Student: The target is the phosphocarrier protein HPr from Eubacteriales: MYRYETAVKNPTGLHARPASQMTQLCKKFSDNIALVCGTNRVNPKSIISILSAGIKQGTAVTVEVEGENEEAVCMQIVSLIENLTD

The starting nanobody, numbered sequentially along its chain, is: EVQLVESGGGLVQAGGSLRLSCVASGITISDHEIAWYRQPPGNERDWVATIKGSITMYADSVKGRFTVSRDNAKNTLYLQMNSLEPEDTATYYCWDYDDAIWGQGTLVTVSS

This is the structural model for those sequences.
């Protein structure tokens, strides 16, 4: 397992468009992926899971990936989070 | 083979209503997380609505106007679109989150 802690810095957090972008990125990977926010464990391949978590600006998020390319997959997800603008 | 086939698109005047259908084959649609997306001309695909089990969620731009529903006997997902606006003009797609499969799309044009 590879994990990396980052934070959501964009104004809307992981709502609507950012949530959709997250699911579209994560669908490319067969790895097991989770976003961990406090006690919440979020499946980033499910838009309902992301939206139900209510991840807002300033939320610390740990990206966890387990699989064949877990570090590379994790860092692509981290890059998405850190480059969100809306 | 998993397939999603959208239908029911067409030309409608602003304020009108339209119901889209998404017929699934190769899966039991009630077991999957299925979404409607739309692609306005010259733009990227935007999320519209999702259903998983009894849970539905909607993009803010369509809340109160659009309703997603399912007919399990027909293995079909519906999108009821009311109070249509010109900004709703797009090609509408079904997306299966579990299989990562798109339908071919159905065009909706809302005239002012």

Tutor: All the structures and binding outcomes here come from prediction rather than measurement.

Student: What's the verdict on the binder mutations I to S at position 51, K to R at 52 and A to D at 100?

Tutor: Unfavorable, with far weaker predicted binding. Originally, I51 and K52 graze the target's I48, and A100 grazes its K27. This candidate has no reliable pose, so contacts cannot explain the loss. The starting design remains our baseline, the best so far.

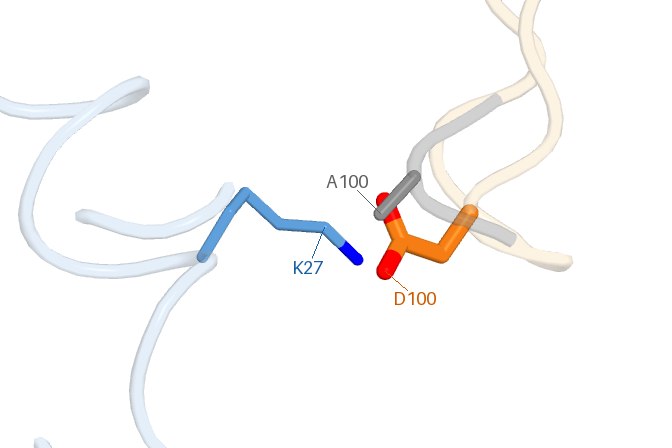
A to D at position 100 is shown near target K27, with the old side chain gray, the new one orange and target residues blue. In every panel, a dashed line is a polar contact in that particular model; the text follows the consensus of the predictions, so the two can differ.

Student: Explain what T to Y at position 50, I to V at 55 and W to E at 95 do to binding.

Tutor: They greatly impair predicted binding and are dropped. In the baseline, T50 rests against target I47 and I48, I55 against I48, and W95 against K27. The candidate cannot be placed with confidence. Tyrosine may crowd the isoleucines, or glutamate may lack tryptophan's broad packing surface.

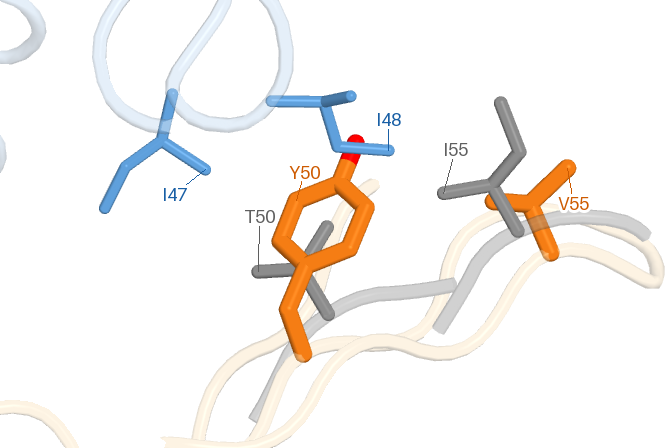
T to Y at position 50 and I to V at 55 appear beside target I47 and I48.

Student: Do K to R at position 52, Y to I at 97 and A to D at 100 make the binder stickier?

Tutor: Yes, it is predicted to be stickier, and this becomes the baseline. R52 packs against target I48, which lysine only brushed. In the CDR3 loop, Y97 lay against target T23 and I47; I97 keeps I47, packs against K27 and makes a backbone hydrogen bond to it. D100 also settles against K27, and the binder's D98 adds a backbone hydrogen bond there.

Elsewhere, binder W95 gains target T23, Y37 trades a hydrogen bond to Q24 for packing against I47, and T50 loses I47. A closer fit around the positively charged K27 may explain the gain, though this comparison singles out no mutation.

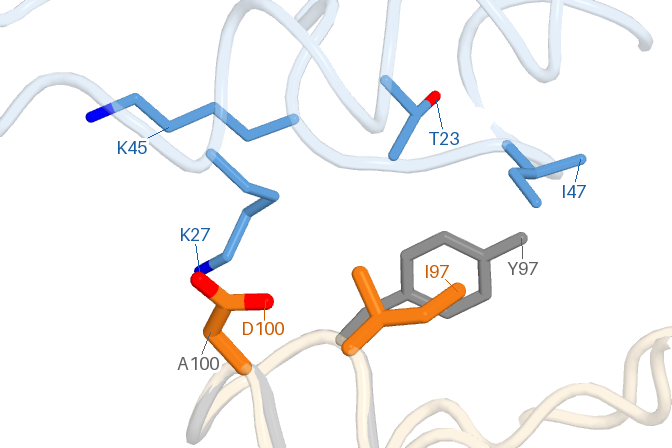
Y to I at position 97 and A to D at 100 are drawn with target T23, K27, K45 and I47.

Student: Would you expect G to R at position 53, M to L at 57 and D to N at 99 to help the binder engage?

Tutor: No, they are expected to hinder engagement severely, so the baseline stands. M57 in CDR2 spans target I48, L51 and S52, whereas the shorter, branched leucine misses S52. Positions 53 and 99 have no lasting target contact before or after, but losing a flexible glycine or a charge could also matter.

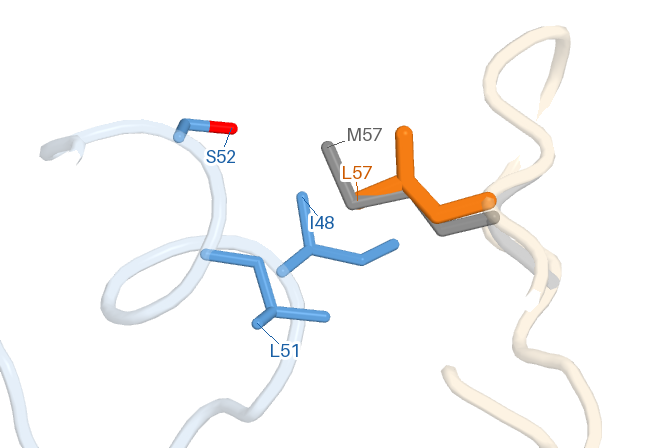
M to L at position 57 is shown with target I48, L51 and S52.

Student: Tell me plainly whether T to N at position 50, R to V at 52 and D to R at 100 help or harm.

Tutor: They harm predicted binding badly, and none is kept. T50 and R52 sit against target I48 in the baseline, and D100 against K27. No dependable pose emerges afterward. Asparagine may be too polar for I48, and arginine at 100 may repel the lysine.

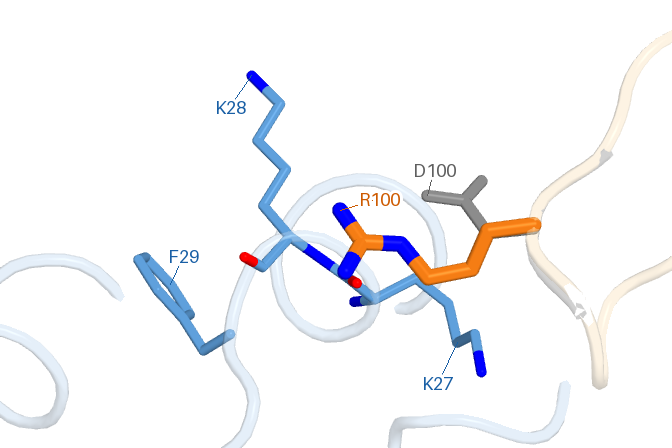
D to R at position 100 is overlaid on the baseline pose near target K27, K28 and F29.

Student: What's the verdict on E to P at position 33, I to V at 97 and D to Y at 100?

Tutor: Unfavorable: computed binding is far weaker, and the baseline holds. E33 in CDR1 hydrogen bonds to target S46 and the backbone of I47 and I48, which proline's side chain cannot do. The other mutations alter residues touching target K27. With the new pose uncertain, any of them could be responsible.

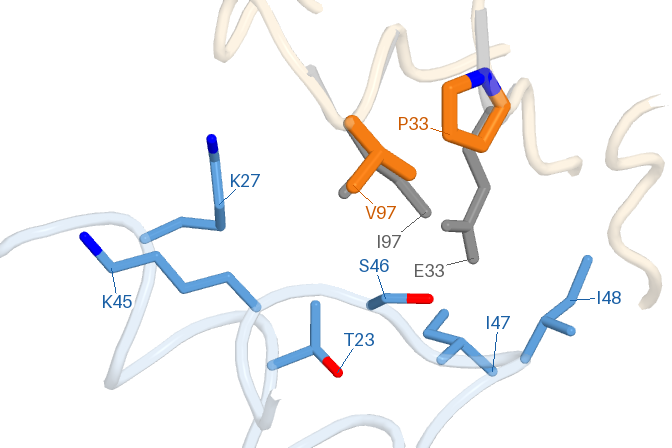
I to V at position 97 and E to P at 33 are overlaid on the baseline pose near target K27, S46, I47 and I48.

Student: Explain what D to G at position 100 does alone.

Tutor: It sharply impairs modelled binding, so D100 stays. Aspartate packs against target K27, while glycine hardly reaches it. Target I47 also loses binder Y37 and regains T50. Removing a negative charge beside the lysine is a plausible cause, and glycine may loosen the loop too.

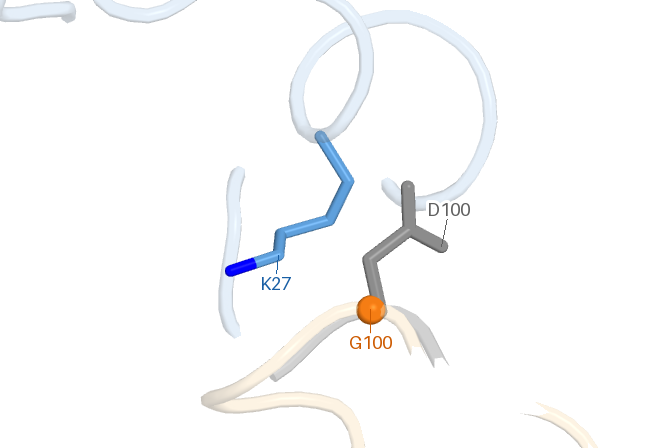
D to G at position 100 appears beside target K27.

Student: Do E to V at position 33, R to K at 52 and D to S at 98 make it stickier?

Tutor: No, it is predicted to be much less sticky, and we keep the baseline. Valine cannot reproduce E33's hydrogen bonds around target S46. R52's packing against target I48 and D98's backbone bond to K27 might suffer too, but there is no trustworthy pose to check.

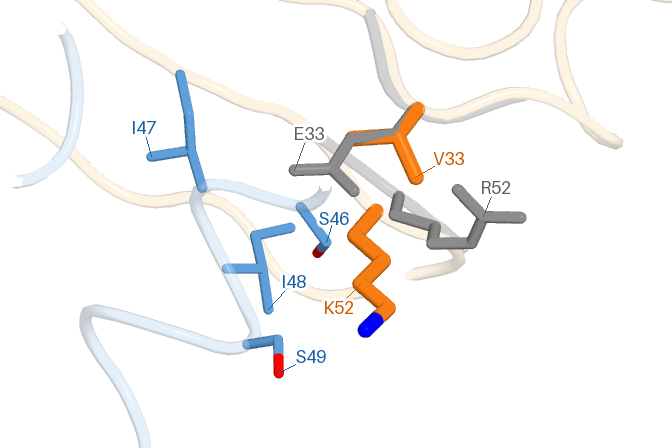
E to V at position 33 and R to K at 52 are laid onto the baseline pose beside target S46, I47, I48 and S49.

Student: Would you expect D to W at position 100 to help engagement?

Tutor: No, it is predicted to hinder it greatly, so it is discarded. D100 fits against target K27, whereas the tryptophan candidate finds no convincing placement. A large neutral ring seems a poor substitute for a small acid beside that lysine.

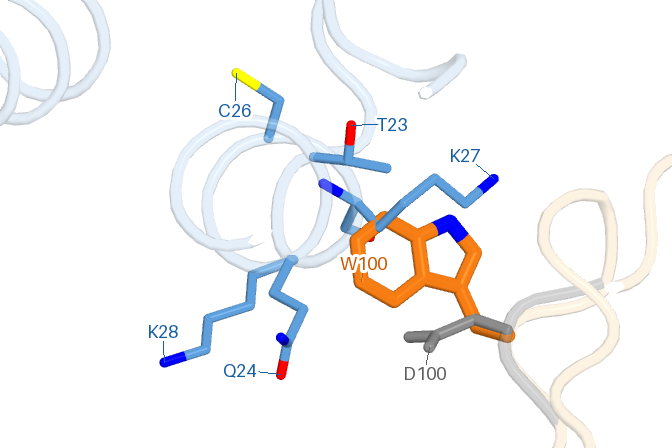
D to W at position 100 is laid onto the baseline pose among target T23, Q24, C26, K27 and K28.

Student: Plainly, do R to H at position 52, I to L at 55 and I to D at 97 help or harm?

Tutor: They do heavy harm to predicted binding, leaving the baseline unchanged. R52 and I55 cover target I48, and I97 touches K27 and I47. The new contacts are uncertain, but burying aspartate's charge against the nonpolar I47 could be costly.

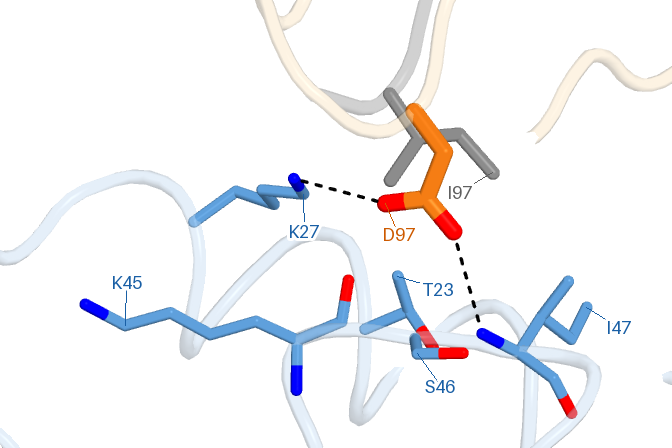
I to D at position 97 is shown with target T23, K27, K45, S46 and I47.

Student: What's the verdict on I to S at position 51 alone?

Tutor: Favorable, with stronger predicted binding, and S51 joins the baseline. Both side chains merely graze target I48, but the neighboring binder T50 regains its packing against I47. The benefit may therefore be indirect, through a shift in CDR2.

This candidate also differs from the very first only in having isoleucine instead of tyrosine at 97. In this background, then, the predictions strongly prefer I97.

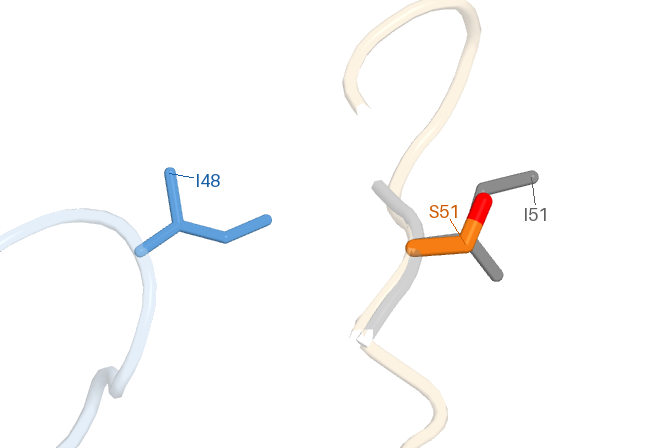
I to S at position 51 appears beside target I48.

Student: Explain what E to I at position 33, I to V at 97 and D to S at 100 do.

Tutor: They severely impair computed binding and are not carried forward. No reliable pose remains, so the reasons are inferred. Isoleucine cannot supply E33's hydrogen bonds, valine offers less surface than I97 to target K27 and I47, and serine removes the charge next to K27.

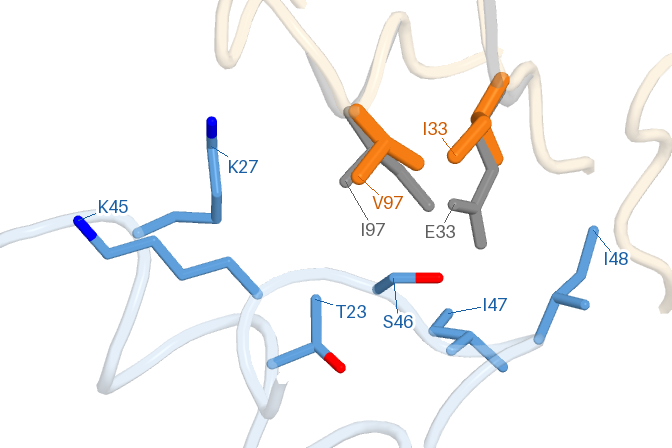
I to V at position 97 and E to I at 33 are superimposed on the baseline pose near target K27, S46, I47 and I48.

Student: Is the binder stickier with E to V at position 33, M to Y at 57 and D to W at 98?

Tutor: No, far less sticky by prediction, so the baseline stays. There, E33 bonds to target S46, M57 lies across I48, L51 and S52, and D98's backbone bonds to K27. The candidate's placement is unresolved. It gives up a hydrogen-bonding side chain and adds bulky rings, and either change could spoil the fit.

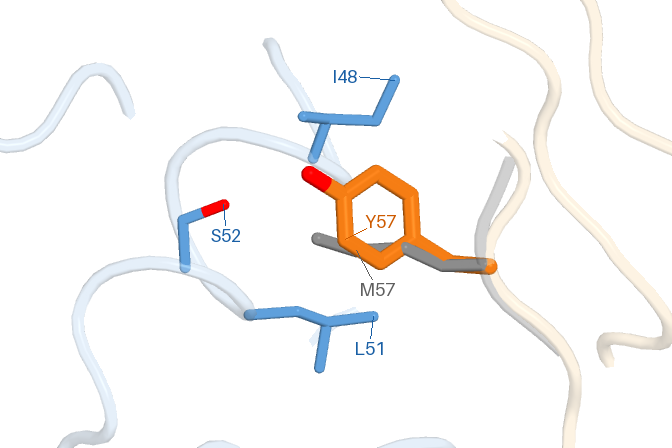
M to Y at position 57 is superimposed on the baseline pose beside target I48, L51 and S52.

Student: Would you expect E to K at position 33, M to F at 57 and I to A at 97 to help it engage?

Tutor: No, predicted engagement is far poorer, and these are set aside. Without a credible pose, I can only suggest causes. Lysine cannot accept hydrogen bonds from the target backbone as glutamate can, phenylalanine is less adaptable than methionine over target I48 and L51, and alanine may leave a gap where I97 meets I47.

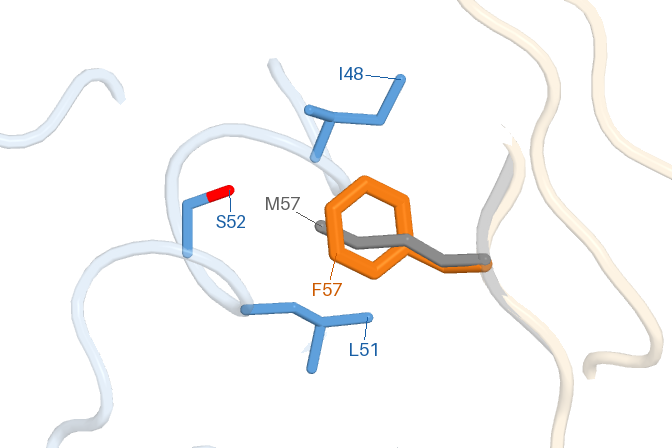
M to F at position 57 is overlaid on the baseline pose with target I48, L51 and S52.

Student: Tell me plainly whether E to R at position 33, R to E at 52 and I to Y at 97 help or harm.

Tutor: They harm modelled binding greatly, and the baseline holds. R52 only skims target I48 in this baseline, so the likelier costs are losing E33's hydrogen bonds and restoring tyrosine where I97 meets target K27 and I47. The new pose is too uncertain to confirm that.

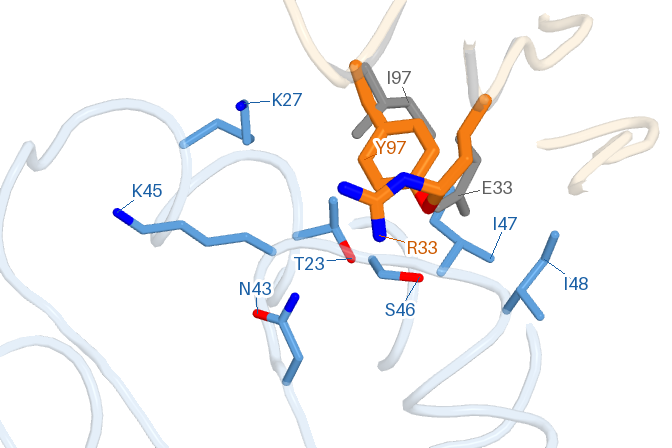
I to Y at position 97 and E to R at 33 are laid onto the baseline pose near target T23, K27, S46, I47 and I48.

Student: What's the verdict on S to G at position 30, H to N at 32 and I to V at 55?

Tutor: Favorable: predicted binding is stronger, and all three enter the baseline. Positions 30 and 32 in CDR1 make no persistent target contact either way, and V55 packs against target I48 as isoleucine did. Binder R52 gains a hydrogen bond to target S46, while T50 loses I47 and D98 loses its backbone bond to K27. The loops may settle differently, but the contacts do not clearly explain the gain.

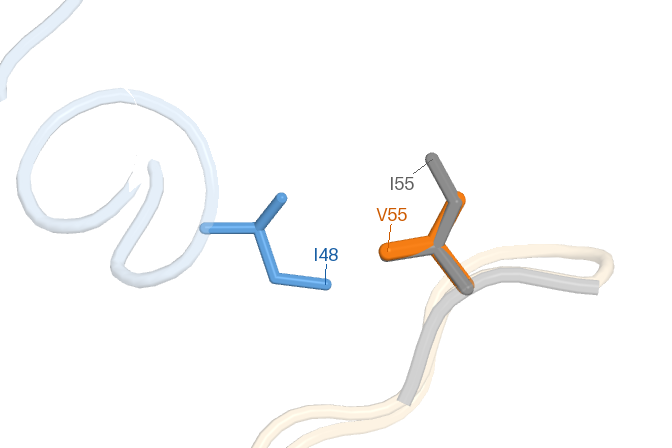
I to V at position 55 is shown beside target I48.

Student: Explain what D to Q at position 100 does to binding.

Tutor: It impairs predicted binding by a large margin, so D100 is retained. Glutamine still packs against target K27 and even adds a hydrogen bond to its backbone, while binder Y37 loses target I47. Glycine, tryptophan and glutamine each fare poorly here, suggesting that aspartate's negative charge matters, although no salt bridge to K27 is modelled.

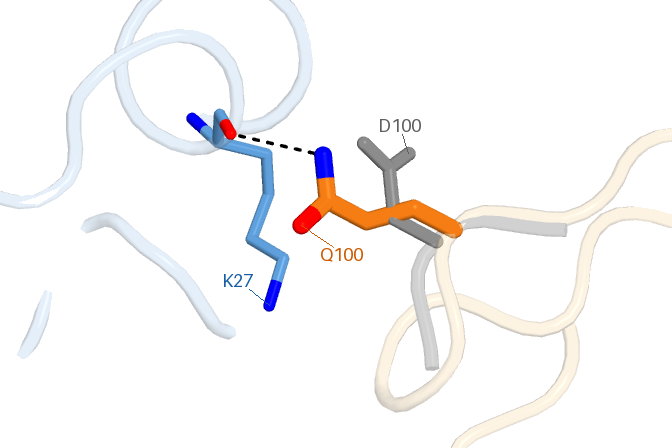
D to Q at position 100 appears with target K27.

Student: Which design comes out best overall?

Tutor: The current baseline, predicted to bind far better than the start, with a confidently modelled interface. It carries G30, N32, S51, R52, V55, I97 and D100: EVQLVESGGGLVQAGGSLRLSCVASGITIGDNEIAWYRQPPGNERDWVATSRGSVTMYADSVKGRFTVSRDNAKNTLYLQMNSLEPEDTATYYCWDIDDDIWGQGTLVTVSS

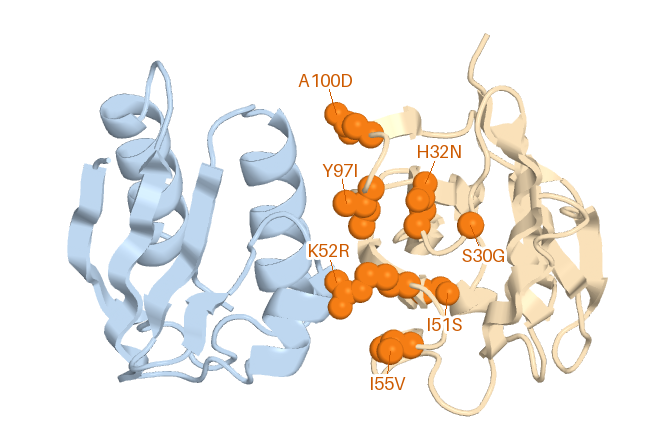
The whole final complex shows the target in pale blue, the binder in pale orange and side chains that differ from the start as orange spheres.

Student: So what does this target want from a binder?

Tutor: The predictions favor largely nonpolar cover over target I47, I48 and L51, supplied by binder Y37, W47, T50, V55, M57 and I97. Beside that patch, binder E33 hydrogen bonds to target S46 and the adjoining backbone, and R52 also bonds to S46. Around target K27, they favor W95's broad ring, isoleucine over tyrosine at 97 and, most clearly, aspartate at 100. Small, polar serine is preferred to isoleucine at 51. In the framework, E44 forms a salt bridge with target R17 and Y37 bonds to S20, though no candidate tests either.

The predictions argue against replacing D100 with a neutral or positive residue. Keeping E33's acid, M57's flexible chain, T50 and W95 also looks prudent, since every candidate altering them fares far worse, although always with other mutations alongside.